# Shaping a minibinder for a Streptomyces DUF3558 protein

The surface this binder covers combines a short helix, neighbouring strands and several loops, with acidic side chains lying beside nonpolar ones. It belongs to a DUF3558 domain-containing protein from Streptomyces hoynatensis. However plausible they look, all structures and binding effects here are computed, not measured.

Target sequence: MNRSERSGALALALAALLLGCGGPSGREYALPRNFCGVDLPQEDFESLFPAGSKLLIQPSFDDSSAWAGSRYCRIAVDGDDVIRADANGVDSFEGAIVHSDLSVEMDEAEPVEGEFDAFVWPHVAMATAPCHLDSGAGFNTIETLTLALTADSPGDDDESVRVLSELIQPFMAATVEMTACQEGDRQS

Starting binder, 68 residues: MSLREMFEELAEELAEEMNAELEEVKILEGRGLLVVKMVFELNEDEIMIIVAEITEEGPKINFFPRPR

Backbone model:
Amino acid sequence: MNRSERSGALALALAALLLGCGGPSGREYALPRNFCGVDLPQEDFESLFPAGSKLLIQPSFDDSSAWAGSRYCRIAVDGDDVIRADANGVDSFEGAIVHSDLSVEMDEAEPVEGEFDAFVWPHVAMATAPCHLDSGAGFNTIETLTLALTADSPGDDDESVRVLSELIQPFMAATVEMTACQEGDRQS
Amino acid sequence: MSLREMFEELAEELAEEMNAELEEVKILEGRGLLVVKMVFELNEDEIMIIVAEITEEGPKINFFPRPR
Repeated sequence: MNRSERSGALALALAALLLGCGGPSGREYALPRNFCGVDLPQEDFESLFPAGSKLLIQPSFDDSSAWAGSRYCRIAVDGDDVIRADANGVDSFEGAIVHSDLSVEMDEAEPVEGEFDAFVWPHVAMATAPCHLDSGAGFNTIETLTLALTADSPGDDDESVRVLSELIQPFMAATVEMTACQEGDRQS
Repeated sequence: MSLREMFEELAEELAEEMNAELEEVKILEGRGLLVVKMVFELNEDEIMIIVAEITEEGPKINFFPRPR
């Protein structure tokens, strides 16, 4: 092979690499049609799903009988937990931080405008909504439904905040709808 | 006795009454609110999480039995 042919082959190889065999996803698994069993547009959550080969979602918000509004979702890629979501009846964001072992501070929170009181940090978002449920356990009559979401991707903090800010309000709305919140005592 | 030591003692007493093993006590203080989380192992596959949110108006206590 002479120098001219070697240079031409190298240039074609570089051009092929630059023309981009790597799609942004790098996913060999299919994205789920819903997010944690909740009907959300795939375009709103797709960037939370990293490159990898094997996706496991267990449990999901619709997989088990919820009690007292408690729901849990865990998403793993190649055996690593990459997303967790938790809905429960704690009354405060501080309660949710403690319940879900989140490593965030309320004084660093960025508010998210929308229907519900919501906050975001890099890789974490939370929302609360009024929700009256009588659980029948005596101590688990709830007046508030609290949602916490953690996601390792996107790795960039600003991108993570943007994605989670878009997602938390519709995710909370769907979670409230899925939870048969009662109207309270006045309705009786 | 410190606040942490108080709740650790309470948690150990609850563990004995529940025939459970205490795994964790976590405390967060702030803004007129005290949050205490206690985690108990009920068996190899199940835990009980107790979260108390304590204000001047009193505690609200939630129980969360769940798979590990």

The binder meets the target with four strands. Each trial mutates the parent sequence, meaning the best binder so far, and is compared with it.

## Trial 1: L33N+V35M+E53N

Problem: Does L33N+V35M+E53N weaken or strengthen the binder's grip?

Solution: It is predicted to weaken it. In the parent, L33 and V35 rest against the target helix, and E53 hydrogen-bonds to target D91 and S92. The variant has no reliable placement, so we cannot single out one mutation.

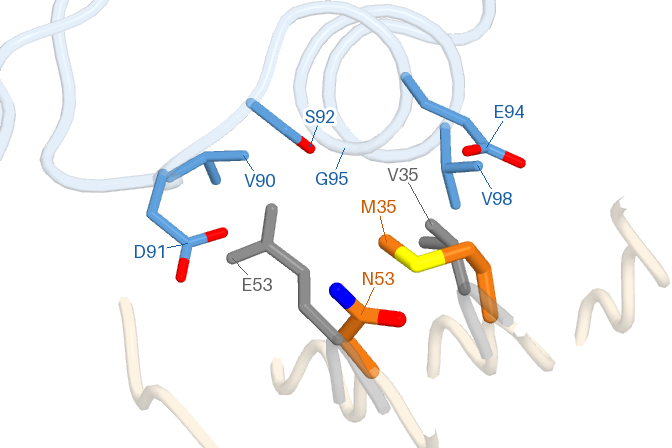
E53N and V35M near target D91, S92 and V98, with old side chains gray, new ones orange and target residues blue. Dashes in these pictures mark polar contacts in a single prediction; only those that persist from model to model count as bonds in the text.

## Trial 2: L33Q+N62A+P65I

Problem: After L33Q+N62A+P65I, how well does the binder bind?

Solution: Probably less well. Binder Q33 trades packing against target E94 for a hydrogen bond to S92, while I65 only grazes target W67, where proline sat snugly. Binder A62 makes little contact. Lost packing may outweigh the new bond.

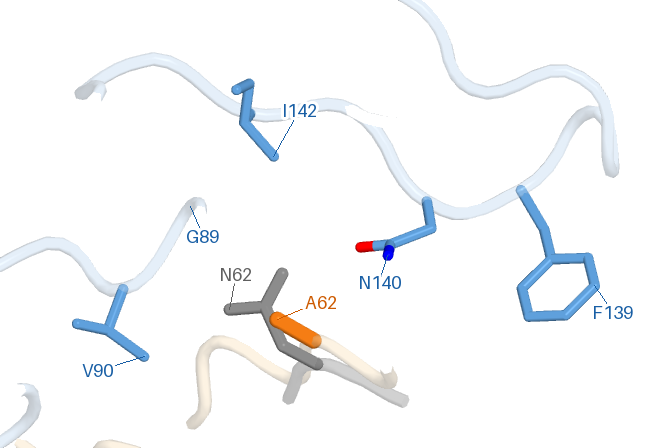
N62A near target G89, N140 and I142.

## Trial 3: V35Y

Problem: Does V35Y cost us any binding?

Solution: Yes, predicted binding falls. Binder V35 nestles against target E94, G95 and V98, and with tyrosine no dependable complex emerges. The ring is probably too large for that space.

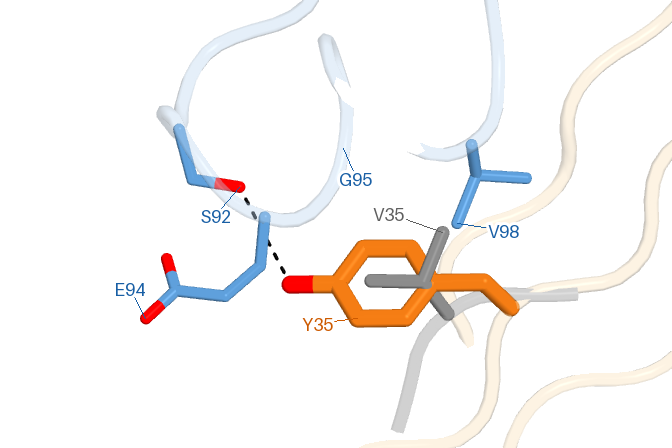
V35Y near target E94, G95 and V98.

## Trial 4: E24K+L33Y

Problem: Does E24K+L33Y give better affinity than the parent sequence has?

Solution: No, computed affinity is poorer. Binder K24 turns a like-charge approach to target D101 into a salt bridge. Binder Y33 still meets target E94, but binder V35 no longer does. Perhaps the bulky ring disturbs neighbouring packing.

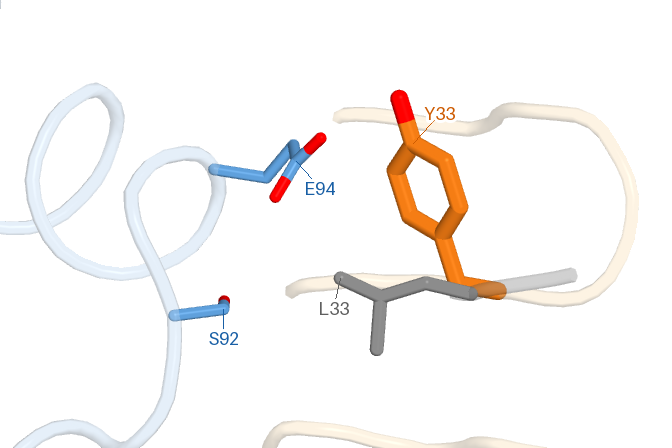
L33Y near target S92 and E94.

## Trial 5: E24Y+K37Y+V51Q

Problem: True or false: E24Y+K37Y+V51Q favors binding.

Solution: False; it is predicted to disfavor binding strongly. The parent's K37 pairs with target D101 and hydrogen-bonds to the backbone of V98 and H99, while its V51 leans on target H99. Tyrosine cannot supply lysine's charge, a possible factor, though the variant's placement is uncertain.

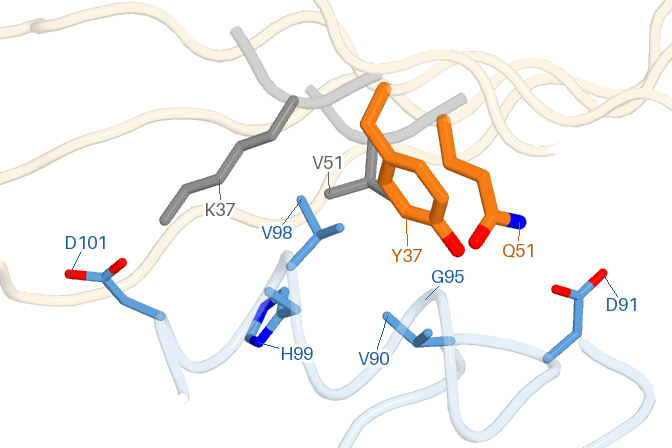
K37Y and V51Q near target V98, H99 and D101.

## Trial 6: K37Y+I61W+N62Q

Problem: Compared with the parent sequence, does K37Y+I61W+N62Q improve binding?

Solution: No, modelled binding declines sharply, with no convincing pose. The parent's I61 and N62 only brush the target, so losing K37 is again a suspect, although the added tryptophan could also interfere.

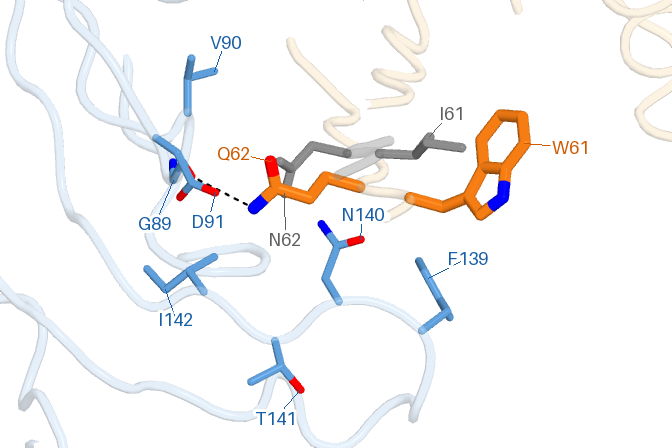
N62Q and I61W near target G89, F139 and N140.

## Trial 7: M18L+P59A

Problem: Does M18L+P59A loosen or tighten the grip?

Solution: Neither; the predicted grip is essentially unchanged. Binder positions 18, in the helix, and 59, in the fourth strand, make no lasting target contact before or after. The parent stays.

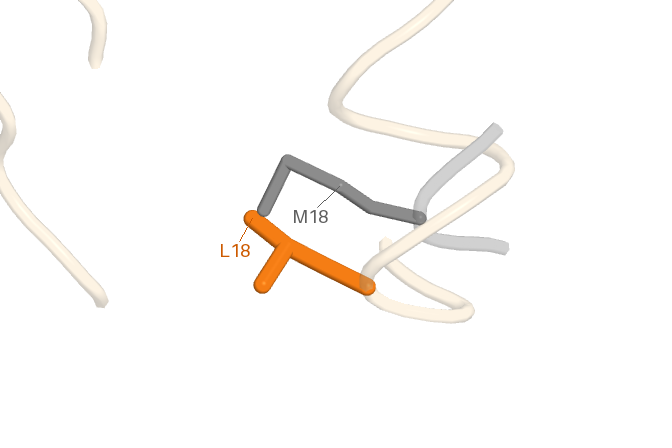
M18L, with no target residue close enough to draw.

## Trial 8: E24R+E53Y

Problem: How well does the binder hold after E24R+E53Y?

Solution: Probably less well than before. Binder R24 gains a salt bridge to target D101. Binder Y53 lies against target V90 and G95 but gives up glutamate's hydrogen bonds to D91 and S92, and packing along the target helix thins. Those bonds may matter more than relieving charge repulsion.

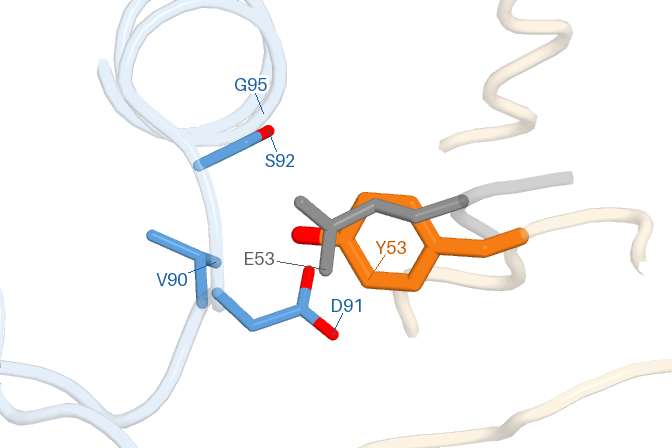
E53Y near target V90, D91, S92 and G95.

## Trial 9: V51G+E53Q+N62I

Problem: Is there a binding cost to V51G+E53Q+N62I?

Solution: Yes, a large predicted one, and the pose is unresolved. Glycine removes the binder side chain that meets target H99 and may destabilize the third strand, but the other mutations could contribute.

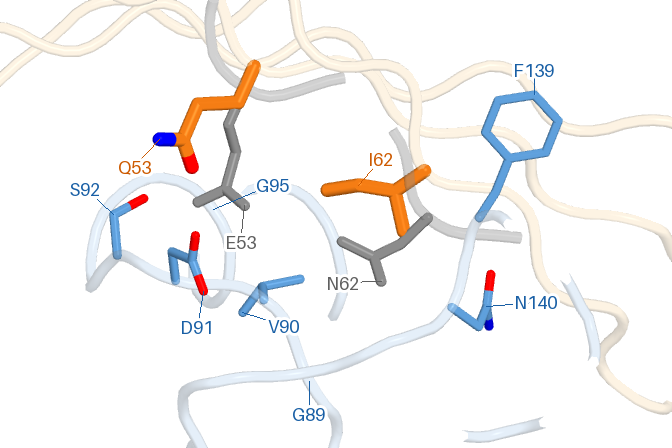
E53Q and N62I near target D91, S92 and N140, with the variant laid onto the earlier design's pose.

## Trial 10: K37L+I49L+E53H

Problem: Does K37L+I49L+E53H raise affinity above the parent's?

Solution: No, expected affinity is far poorer. Binder I49 only skims target H99, whereas binder K37 and E53 both hydrogen-bond to the target backbone. Replacing both plausibly explains why no trustworthy pose remains.

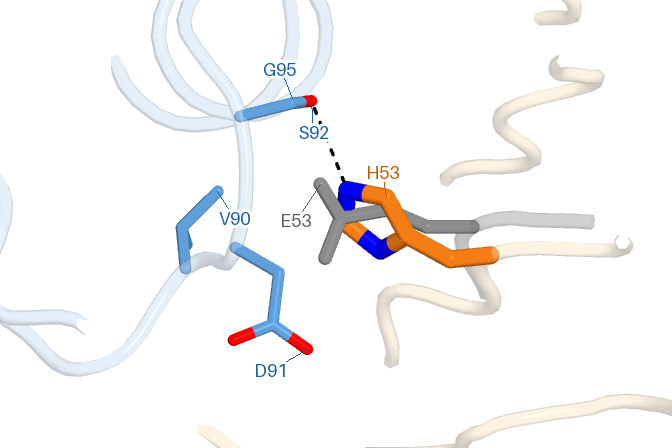
E53H near target V90, D91 and S92.

## Trial 11: L33S

Problem: True or false: relative to the parent sequence, L33S favors binding.

Solution: False; the prediction is weaker binding, without a settled pose. Small, polar serine probably cannot replace leucine's packing against target E94. Even a glutamate offers a nonpolar stem to lean on.

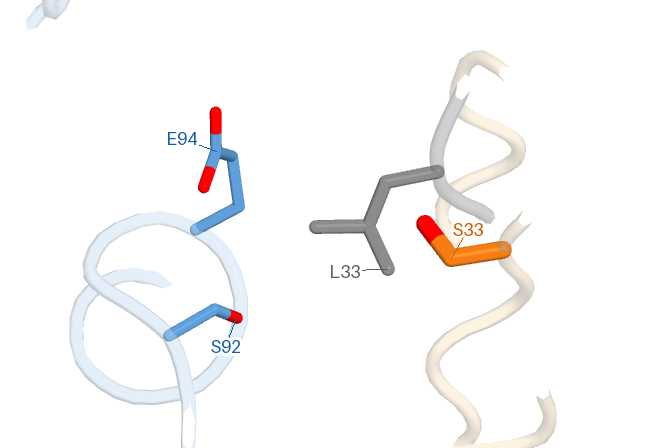
L33S near target S92 and E94.

## Trial 12: R31Y

Problem: Can you tell me whether R31Y improves on the parent's binding?

Solution: No, computed binding is on a par. Neither side chain at this binder loop position holds a steady target contact here, and arginine stays.

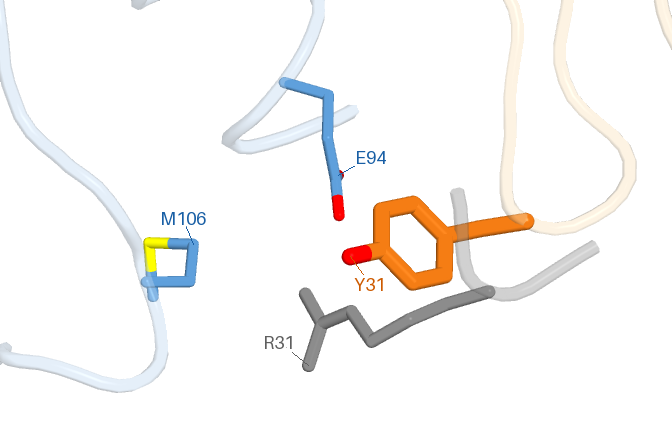
R31Y near target E94 and M106.

## Trial 13: K26Y+K37Q

Problem: Does K26Y+K37Q weaken or strengthen the grip?

Solution: Neither, by prediction. Both binder lysines pair with target D101, and neither replacement keeps a consistent contact. However, the binder adopts a different pose, so this does not show that the original pose can spare them. The parent is retained.

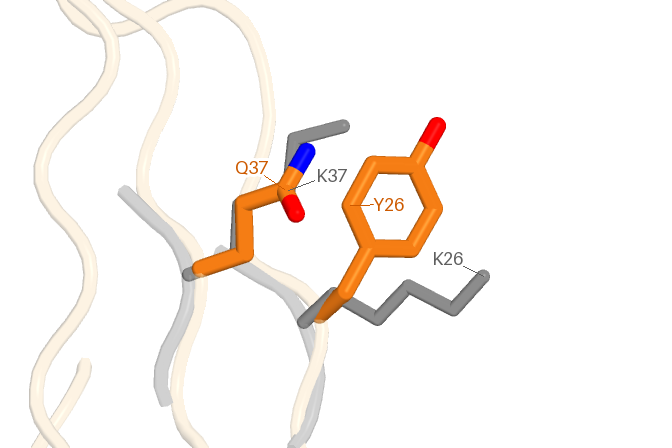
K37Q and K26Y, with the old binder laid onto the new pose and no target residue close enough to draw.

## Trial 14: N62K+P67R

Problem: After N62K+P67R, how well does the binder bind?

Solution: Probably better. Where asparagine hardly reaches, binder K62 forms a salt bridge with target D91, hydrogen-bonds to the G89 backbone and lies along N140 and I142. Binder K60 gives up its own bond to target G89. Binder R67 has no steady partner, so the lysine is the likelier contributor, though it is not tested alone. Both mutations carry forward.

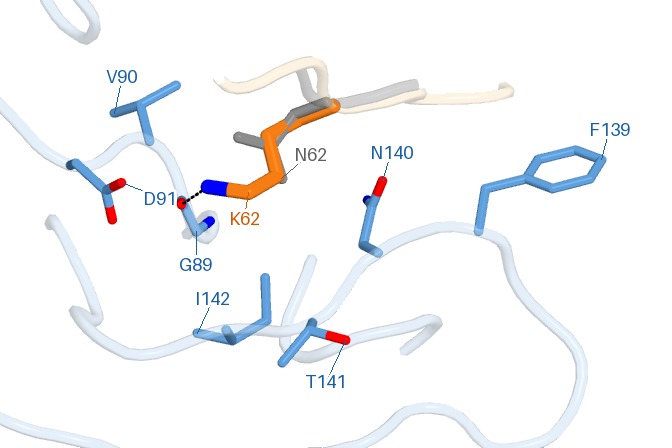
N62K near target G89, D91, N140 and I142.

## Trial 15: K37H

Problem: Does K37H cost us anything?

Solution: Yes, much predicted binding is lost. Binder H37 still touches target V98 and H99 and hydrogen-bonds to H99, but the backbone bond and the D101 salt bridge disappear. Shorter and mostly neutral, histidine seems a poor substitute in this pose.

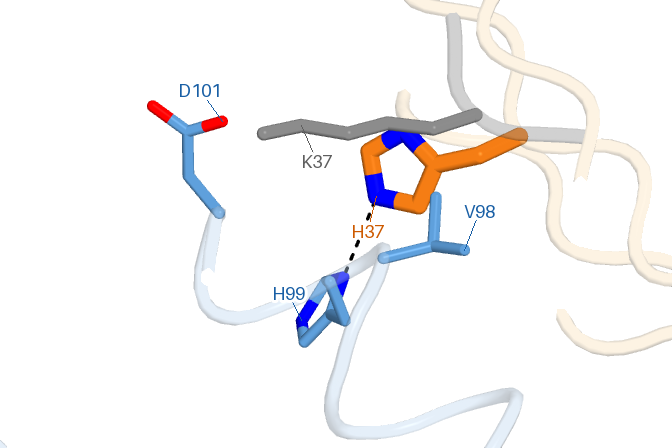
K37H near target V98, H99 and D101.

## Trial 16: V51I

Problem: Does V51I give better affinity than the parent sequence has?

Solution: No, modelled affinity is about equal. The slightly larger binder side chain reaches target V90 as well as H99, without evident benefit. Valine stays.

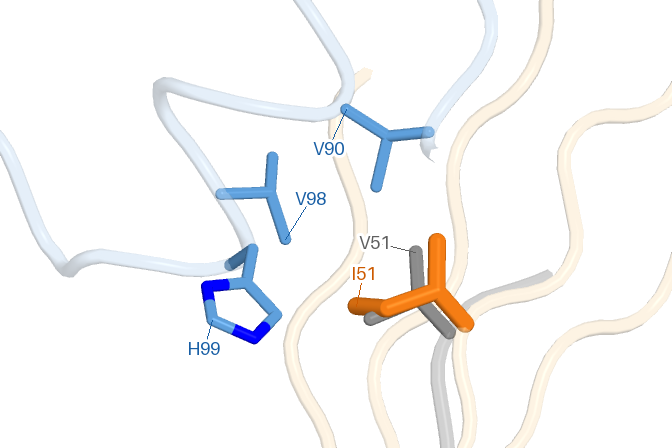
V51I near target V90, V98 and H99.

## Trial 17: L33I

Problem: True or false: L33I favors binding.

Solution: True, as predicted here. Both side chains sit against target E94, and binder R66 loses its salt bridge to target D86, so the contacts do not explain the gain. Isoleucine's preference for strands may help. L33I joins the parent sequence.

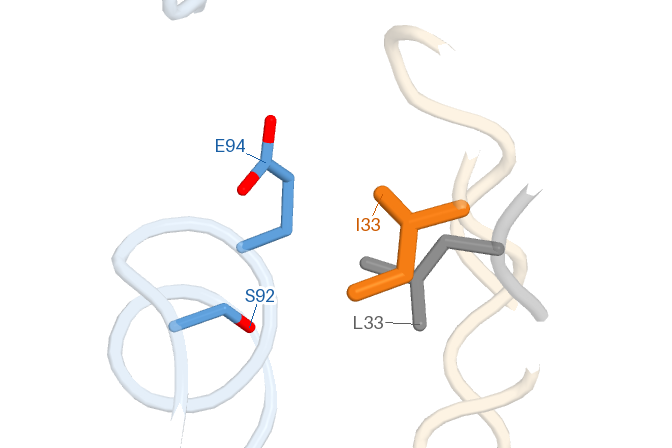
L33I near target S92 and E94.

## Trial 18: L14I+G30T+V51I

Problem: Compared with the parent sequence, does L14I+G30T+V51I improve binding?

Solution: Yes, predicted binding improves. Binder I51 presses on target H99, which valine only grazes in this parent, and binder R66 regains target D86. Binder T30 brushes target E94, while I14 in the binder helix makes no lasting contact. V51I alone is neutral in an earlier parent, so credit remains unassigned. All three are kept.

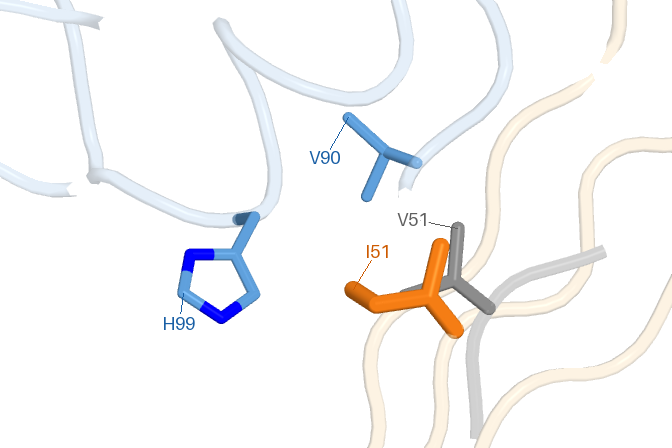
V51I near target V90 and H99.

## What this target wants from a binder

The best design carries L14I+G30T+L33I+V51I+N62K+P67R. It is predicted to be far better than the start, with a confidently modelled interface.

Final sequence: MSLREMFEELAEEIAEEMNAELEEVKILETRGILVVKMVFELNEDEIMIIIAEITEEGPKIKFFPRRR

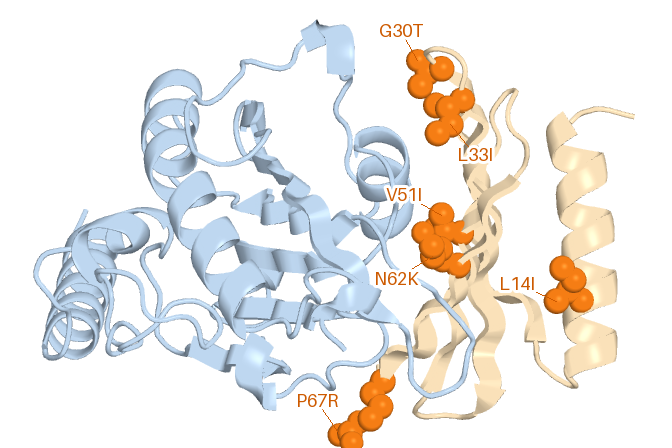
The final complex, with the target pale blue, the binder pale orange and side chains that differ from the start as orange spheres.

Against the target helix, the predictions favor compact nonpolar binder residues: isoleucine at 33, valine at 35, and valine or isoleucine at 51. Further along, binder F63, F64 and P65 cover target F139, V90 and W67, respectively.

Around that packing, they favor lysine at binder 37 and 62, each reaching both an aspartate and the backbone of the target, and glutamate at 53 for hydrogen bonds to target D91 and S92. Binder K26, R31 and R66 add salt bridges in the final model, though none is shown to be essential.

The predictions argue against tyrosine at 35, serine at 33 and histidine at 37. Combinations that replace E53 or put other polar or aromatic residues at 33 also fare poorly, even when they add a salt bridge from binder position 24.